Refining a Minibinder Against a RelE/ParE Family Toxin

The target is a RelE/ParE family toxin from a type II toxin-antitoxin system of Gammaproteobacteria. Its binding site consists mainly of strands and loops, where arginines lie among hydrophobic and polar side chains.

Target sequence: MAKYRVTICRSARKELEQLDPMILERIFPKIEALAENPYPPGCLKIQGQKNLWRIRVGDYRVIYSVSEEEKWVDIIAVRHRSKAYRF

Starting minibinder, 91 residues: MYSEKRMEELLNLAVKEYLKAEEENKKEYPGNEASEDDRMDSIGLFFRFFAIDNGIYLEEDKEGDEEMIEFASSIFEKFLKKIEEIEKARQ

Here is the predicted structure of the unmutated complex.
Amino acid sequence: MAKYRVTICRSARKELEQLDPMILERIFPKIEALAENPYPPGCLKIQGQKNLWRIRVGDYRVIYSVSEEEKWVDIIAVRHRSKAYRF
Amino acid sequence: MYSEKRMEELLNLAVKEYLKAEEENKKEYPGNEASEDDRMDSIGLFFRFFAIDNGIYLEEDKEGDEEMIEFASSIFEKFLKKIEEIEKARQ
């Protein structure tokens, strides 16, 4: 039985706190579900980075890292699709 | 230094590493290829972390100065155009 510890890094927490509560209600269950399966249908492996993945929740992207060794999922960023890779 | 020579070096490196990472990802995760909707996520997130790793962007909630931001943005625009050209040539 795979069970992963899920944490949310500081910058991702700030991003979540700024979201509309209705959007948060859609995102949080998907984040929590990563504890049971960090590779849900529709997940994307981010190339060029070890252990980095992304899921979509509506127009939002949740970027996370997975350590299989430590059974740990860390939420790195939560961004609207139009801002997911802004500089 | 934000020189034109460094920009060209970083652009060439980004393209080379992106194509290598794309190949490795297809081998390691053969069922997890980017769809059209995923493509910009793949390209953009790759470059974001590439830029951090190469010291032309800051991680987390820190901001670089305007010169750093403009430098990284210029490289990204050229990078995206180059990847699009390569992908079109494969069709």

Every structure and every effect on binding described here comes from computation, not experiment. Each step makes replacements in the incumbent, the best binder so far. Residues belong to the binder unless identified as the target's.

Step 1 is p.Asp41Ser in helix 2, where the aspartate forms salt bridges with target Arg54 and Arg61. Predicted affinity is lower. No reliable bound structure emerges, but a short, neutral serine probably cannot replace a carboxylate between arginines.

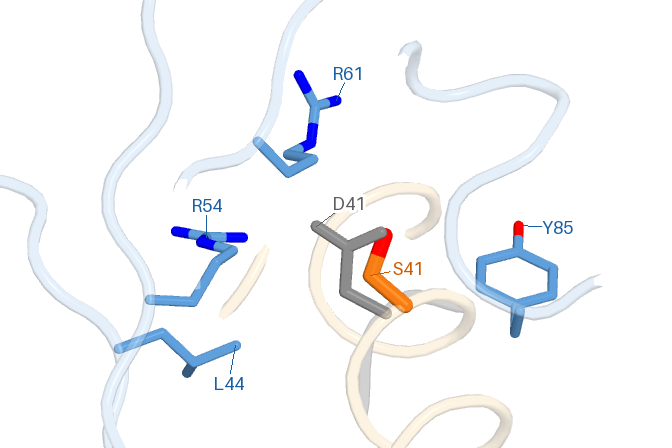
The p.Asp41Ser variant is overlaid on the earlier pose near target Arg54 and Arg61, with the old side chain gray, the new one orange and target residues blue. The close-ups each come from a single predicted structure, whose polar contacts are dashed; the text counts only contacts that most of the models share.

Step 2 is p.Tyr29Phe + p.Phe49Ala. Loop residue Tyr29 rests against target Lys45 and Trp53, and Phe49 in helix 2 against target Gln49 and Leu52. The variant is less likely to bind, by the model, and its placement is uncertain. Losing either the tyrosine hydroxyl or the ring at position 49 could be responsible.

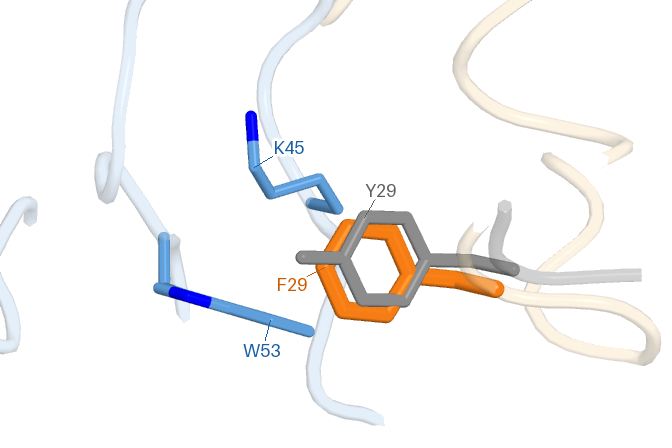
The p.Tyr29Phe replacement appears beside target Lys45 and Trp53.

Step 3 is p.Arg48Leu in helix 2. The arginine touches target Phe87, hydrogen-bonds to the backbone of target Arg86 and lies near target Arg79. The replacement is predicted to be beneficial and is carried forward. Leucine gives up the hydrogen bond but stays against target Phe87. Relief of repulsion between positive charges probably outweighs the lost bond.

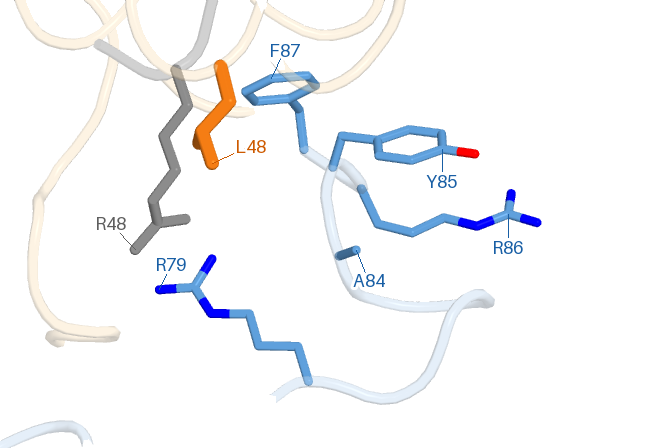
Target Arg79, Arg86 and Phe87 are shown around p.Arg48Leu.

Step 4 is p.Ala21Ser + p.Gly44Ala + p.Leu45Glu. Ala21 in helix 1 touches target Gln47. In helix 2, Gly44 grazes target Tyr85, and Leu45 contacts target Ile46, Arg54 and Tyr85. Predicted affinity is higher, making this the incumbent. Ser21 adds a hydrogen bond to target Gln47, Ala44 meets target Ala84, and Glu45 forms a salt bridge with target Arg54. Alanine also favors a helix more than glycine does, so any of the three may contribute.

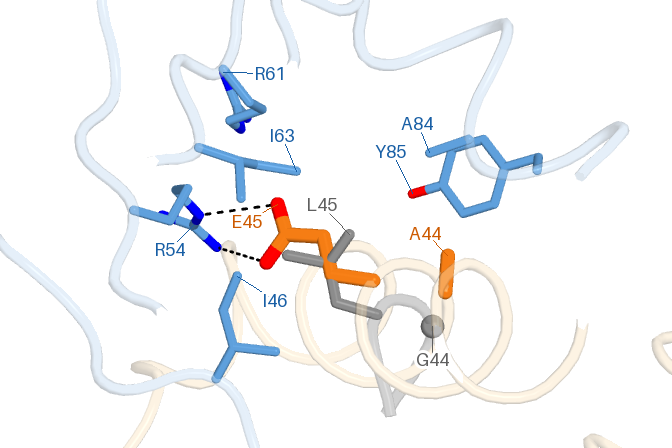
The replacements p.Gly44Ala + p.Leu45Glu appear with target Arg54, Ala84 and Tyr85.

Step 5 is p.Asn32Trp + p.Lys62His + p.Ser73Trp. Loop residue Asn32 hydrogen-bonds to the backbone of target Cys43 and Lys45 and touches target Leu44. Lys62, also in a loop, has no lasting contact, while Ser73 in helix 3 brushes target Phe87. The variant is expected to be a much weaker binder and cannot be placed reliably. Lost hydrogen bonds or crowding by either tryptophan could explain this.

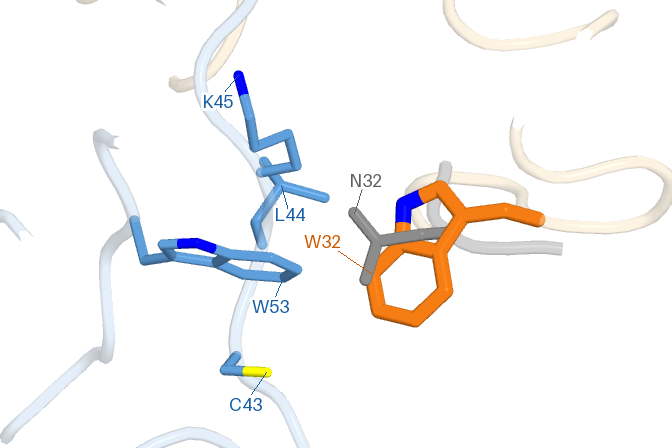
An overlay on the earlier pose shows p.Asn32Trp near target Cys43, Leu44 and Lys45.

Step 6 is p.Asp38Thr, just before helix 2. The aspartate pairs with the charge of target Arg54 and lies against target Arg56. Predicted affinity is far lower. Threonine still touches target Arg56, but the salt bridge is gone, as is a backbone hydrogen bond between Tyr18 and target Gln47. Position 38 appears to need negative charge as well as contact.

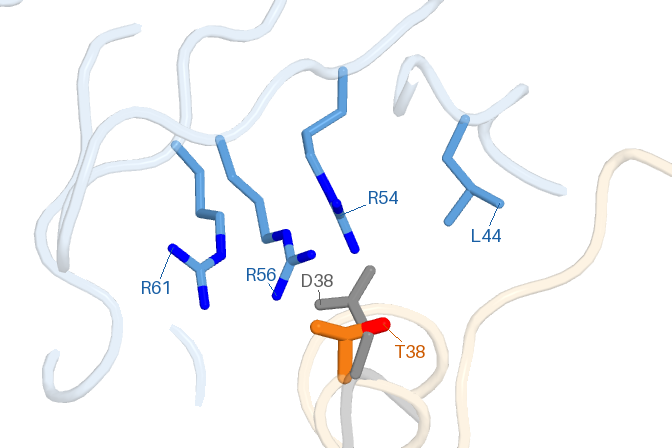
Target Arg54 and Arg56 are drawn beside p.Asp38Thr.

Step 7 is p.Tyr18Glu + p.Tyr57Leu. Tyr18 in helix 1 meets target Gln47 through packing and a backbone hydrogen bond, and loop residue Tyr57 leans on target Phe87. The pair is predicted to be strongly deleterious. With no dependable structure, lost aromatic packing at either position is only a plausible cause.

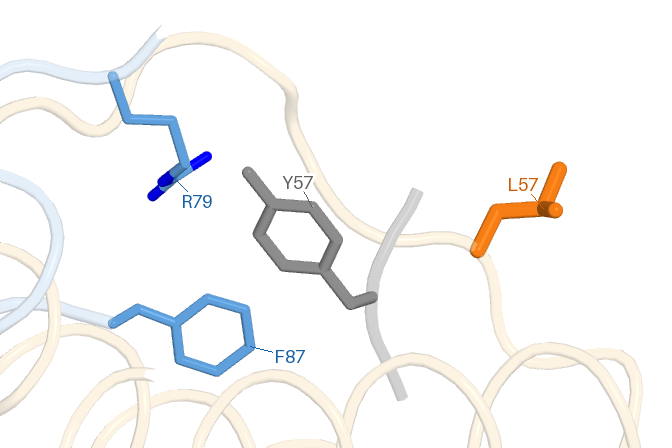
Laid onto the earlier pose, p.Tyr57Leu appears with target Arg79 and Phe87.

Step 8 is p.Glu22His + p.Glu45Gln + p.Phe49Leu. Glu22 in helix 1 skims target Gln47, Glu45 pairs with target Arg54, and Phe49 nestles among target Ile46, Gln49, Leu52, Ile63 and Ile76. By the model, this variant is far less likely to bind, and its arrangement is unresolved. It removes negative charge and shrinks a well-packed side chain, effects that cannot be separated here.

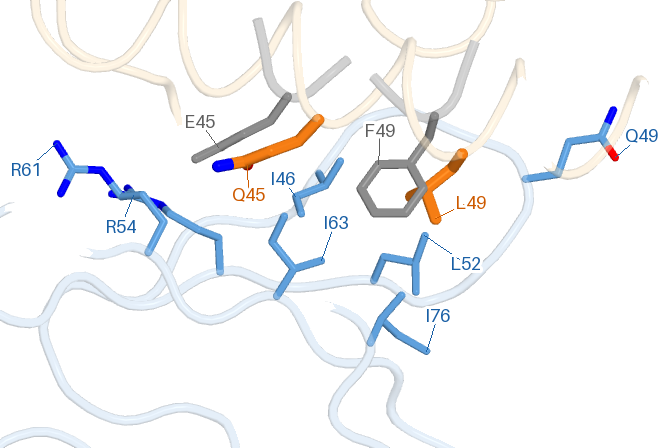
The replacements p.Glu45Gln + p.Phe49Leu appear with target Ile46, Leu52, Arg54 and Ile63.

Step 9 is p.Glu45Leu + p.Tyr57Arg + p.Glu60Gly. Glu45 and loop residue Glu60 form salt bridges with target Arg54 and Arg10, respectively, and Tyr57 touches target Phe87. The combination is predicted to be about neutral, and the incumbent stays. Leu45 lies against target Arg54 and Ile63, while Arg57 and Gly60 make no persistent contact. Leucine's packing and a regained salt bridge from Asp38 to target Arg56 may offset the losses.

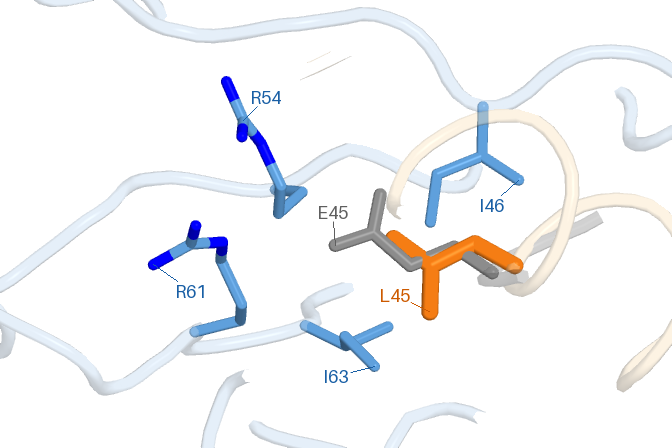
Target Arg54 and Ile63 are shown near p.Glu45Leu.

Step 10 is p.Tyr18Glu + p.Phe46Val + p.Phe76Asn. Tyr18 contacts target Gln47, Phe46 in helix 2 covers target Gln47 and Gly48, and Phe76 in helix 3 touches target Tyr85. A much weaker binder is expected, and no convincing complex is found. Removing these rings may disturb both the interface and the binder's own fold.

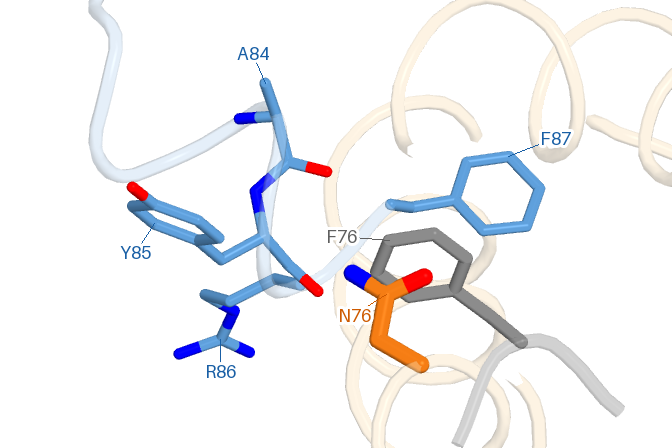
Superimposed on the earlier pose, p.Phe76Asn appears with target Tyr85 and Phe87.

Step 11 is p.Phe49Tyr, at the ring bordered by target Ile46, Gln49, Leu52, Ile63 and Ile76. The variant is more likely to bind, by the model, and becomes the incumbent. Tyrosine keeps these neighbors except target Ile76. Elsewhere, Tyr57 gains a hydrogen bond to the backbone of target Arg86, and Ile69 settles against that arginine. The new hydroxyl has no evident partner, so local contacts do not explain the gain.

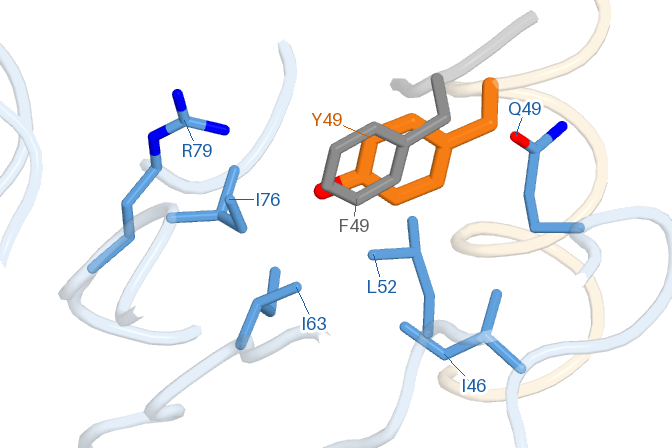
The p.Phe49Tyr replacement appears among target Ile46, Gln49, Leu52 and Ile63.

Step 12 is p.Glu60Asn, at a loop position with no stable target contact in this incumbent. Predicted affinity is essentially unchanged, and the replacement is not kept. Asparagine also finds no partner, suggesting that this position contributes little.

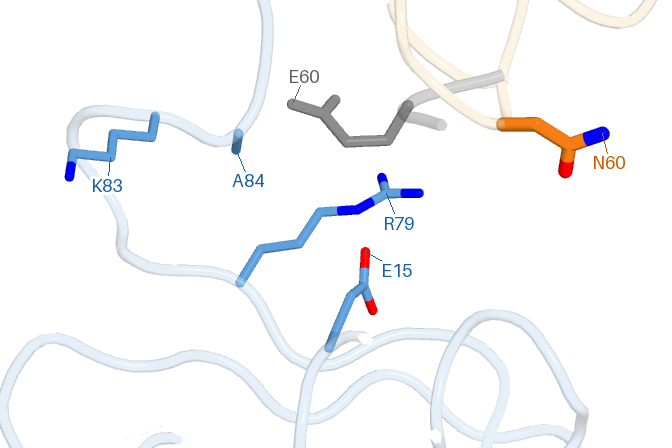
Target Glu15, Arg79 and Lys83 are drawn with p.Glu60Asn.

Step 13 is p.Ser35Ala + p.Glu45Asp. Loop residue Ser35 has no consistent contact, and Glu45 pairs with target Arg54. The variant is expected to be a stronger binder, and both replacements are kept. Ala35 just reaches target Arg56. Asp45 retains the salt bridge and both touches and hydrogen-bonds to target Tyr85, which also gains contacts with Asp41 and Leu48. The shorter acid may let that tyrosine sit closer to helix 2, although Ala35 could also contribute.

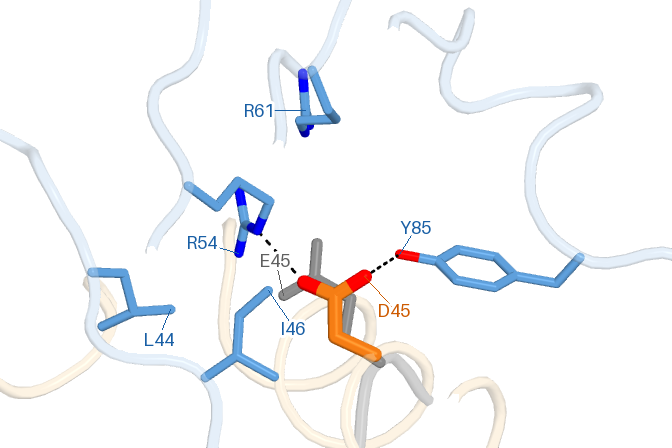
The p.Glu45Asp replacement appears beside target Arg54 and Tyr85.

Step 14 is p.Asp45Ile, at the aspartate engaging target Arg54 and Tyr85. It is predicted to be highly deleterious. Isoleucine contacts target Ile46, Arg54 and Ile63 but makes neither polar bond, and target Tyr85 loses its links to Asp41 and Leu48. Because leucine is tolerated in step 9, the likely cause is loss of the network around aspartate, or isoleucine's branching near the backbone, more than hydrophobicity itself.

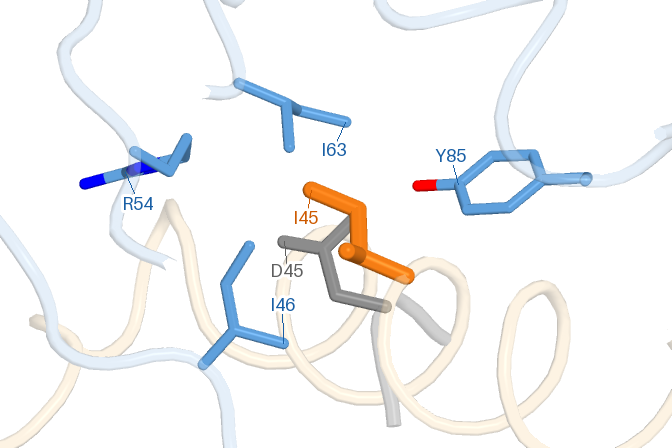
Target Ile46, Arg54, Ile63 and Tyr85 are shown around p.Asp45Ile.

Step 15 is p.Asn25Thr + p.Asn32Met. Asn25 in helix 1 lightly contacts target Lys45 and Gln47, while Asn32 hydrogen-bonds to the backbone of target Cys43 and Lys45. Predicted affinity is much lower. Thr25 grazes target Gln47, and Met32 lies along target Leu44, Lys45 and Trp53 without those hydrogen bonds. Together with step 5, this suggests that bulk cannot replace the amide at position 32, though neither step isolates it.

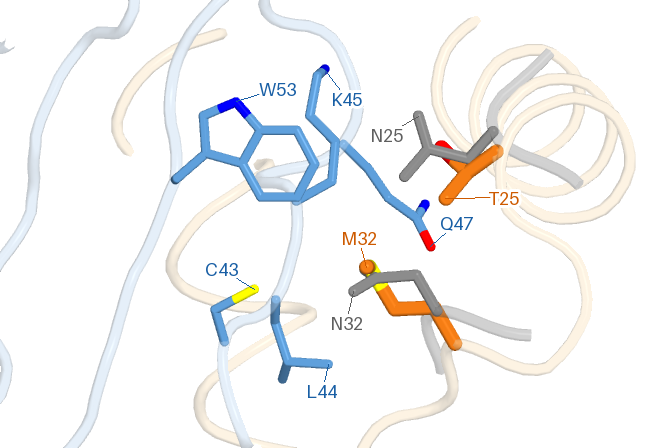
The replacements p.Asn25Thr + p.Asn32Met appear with target Cys43, Lys45, Gln47 and Trp53.

Step 16 is p.Ser21His + p.Asp37Gln + p.Ser73Tyr. Ser21 hydrogen-bonds to target Gln47, loop residue Asp37 forms a salt bridge with target Arg56, and Ser73 touches target Phe87. The model finds the variant far less likely to bind and gives no trustworthy placement. Rings may crowd the spaces the serines occupy, and glutamine cannot keep the salt bridge.

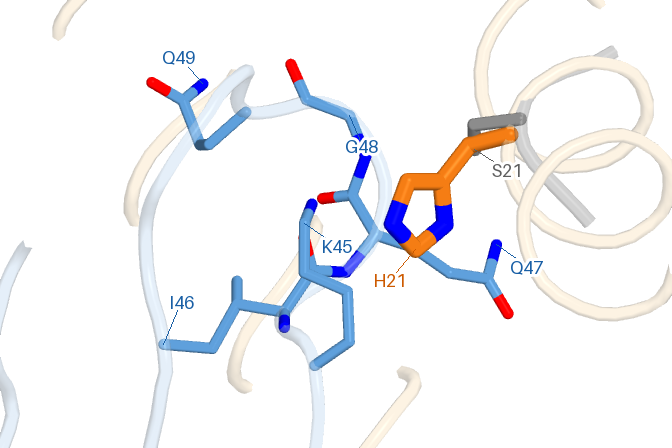
An overlay on the earlier pose shows p.Ser21His near target Lys45 and Gln47.

The best design is therefore the incumbent from step 13, carrying p.Ala21Ser + p.Ser35Ala + p.Gly44Ala + p.Leu45Asp + p.Arg48Leu + p.Phe49Tyr. Its predicted affinity is far higher than the starting design's, and its interface is modelled with confidence.

Final sequence: MYSEKRMEELLNLAVKEYLKSEEENKKEYPGNEAAEDDRMDSIADFFLYFAIDNGIYLEEDKEGDEEMIEFASSIFEKFLKKIEEIEKARQ

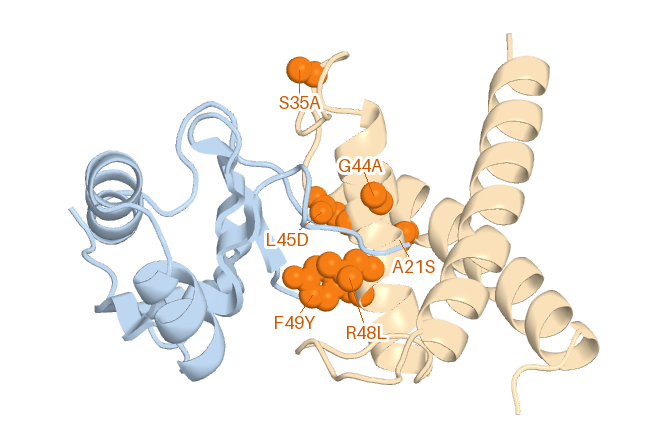
The final complex shows the target in pale blue and the binder in pale orange, with side chains that differ from the start as orange spheres.

The predictions favor a binder that meets this target's arginines with acids. Asp37, Asp38, Asp41 and Asp45 collectively engage target Arg54, Arg56, Arg61 and Arg81, and single replacements support Asp38, Asp41 and Asp45. At position 48, they prefer leucine, which rests against target Tyr85 and Phe87, to an arginine near target Arg79. At position 49, they favor tyrosine against target Ile46 and Leu52.

Less certainly, because the evidence comes from combined replacements, they favor Asn32 for bonding to the target backbone, small side chains at positions 21, 44 and 73, and aromatic rings at 18, 46 and 76. They argue against neutralizing the aspartates, putting positive charge at position 48, and trading well-placed hydrogen bonds for hydrophobic bulk.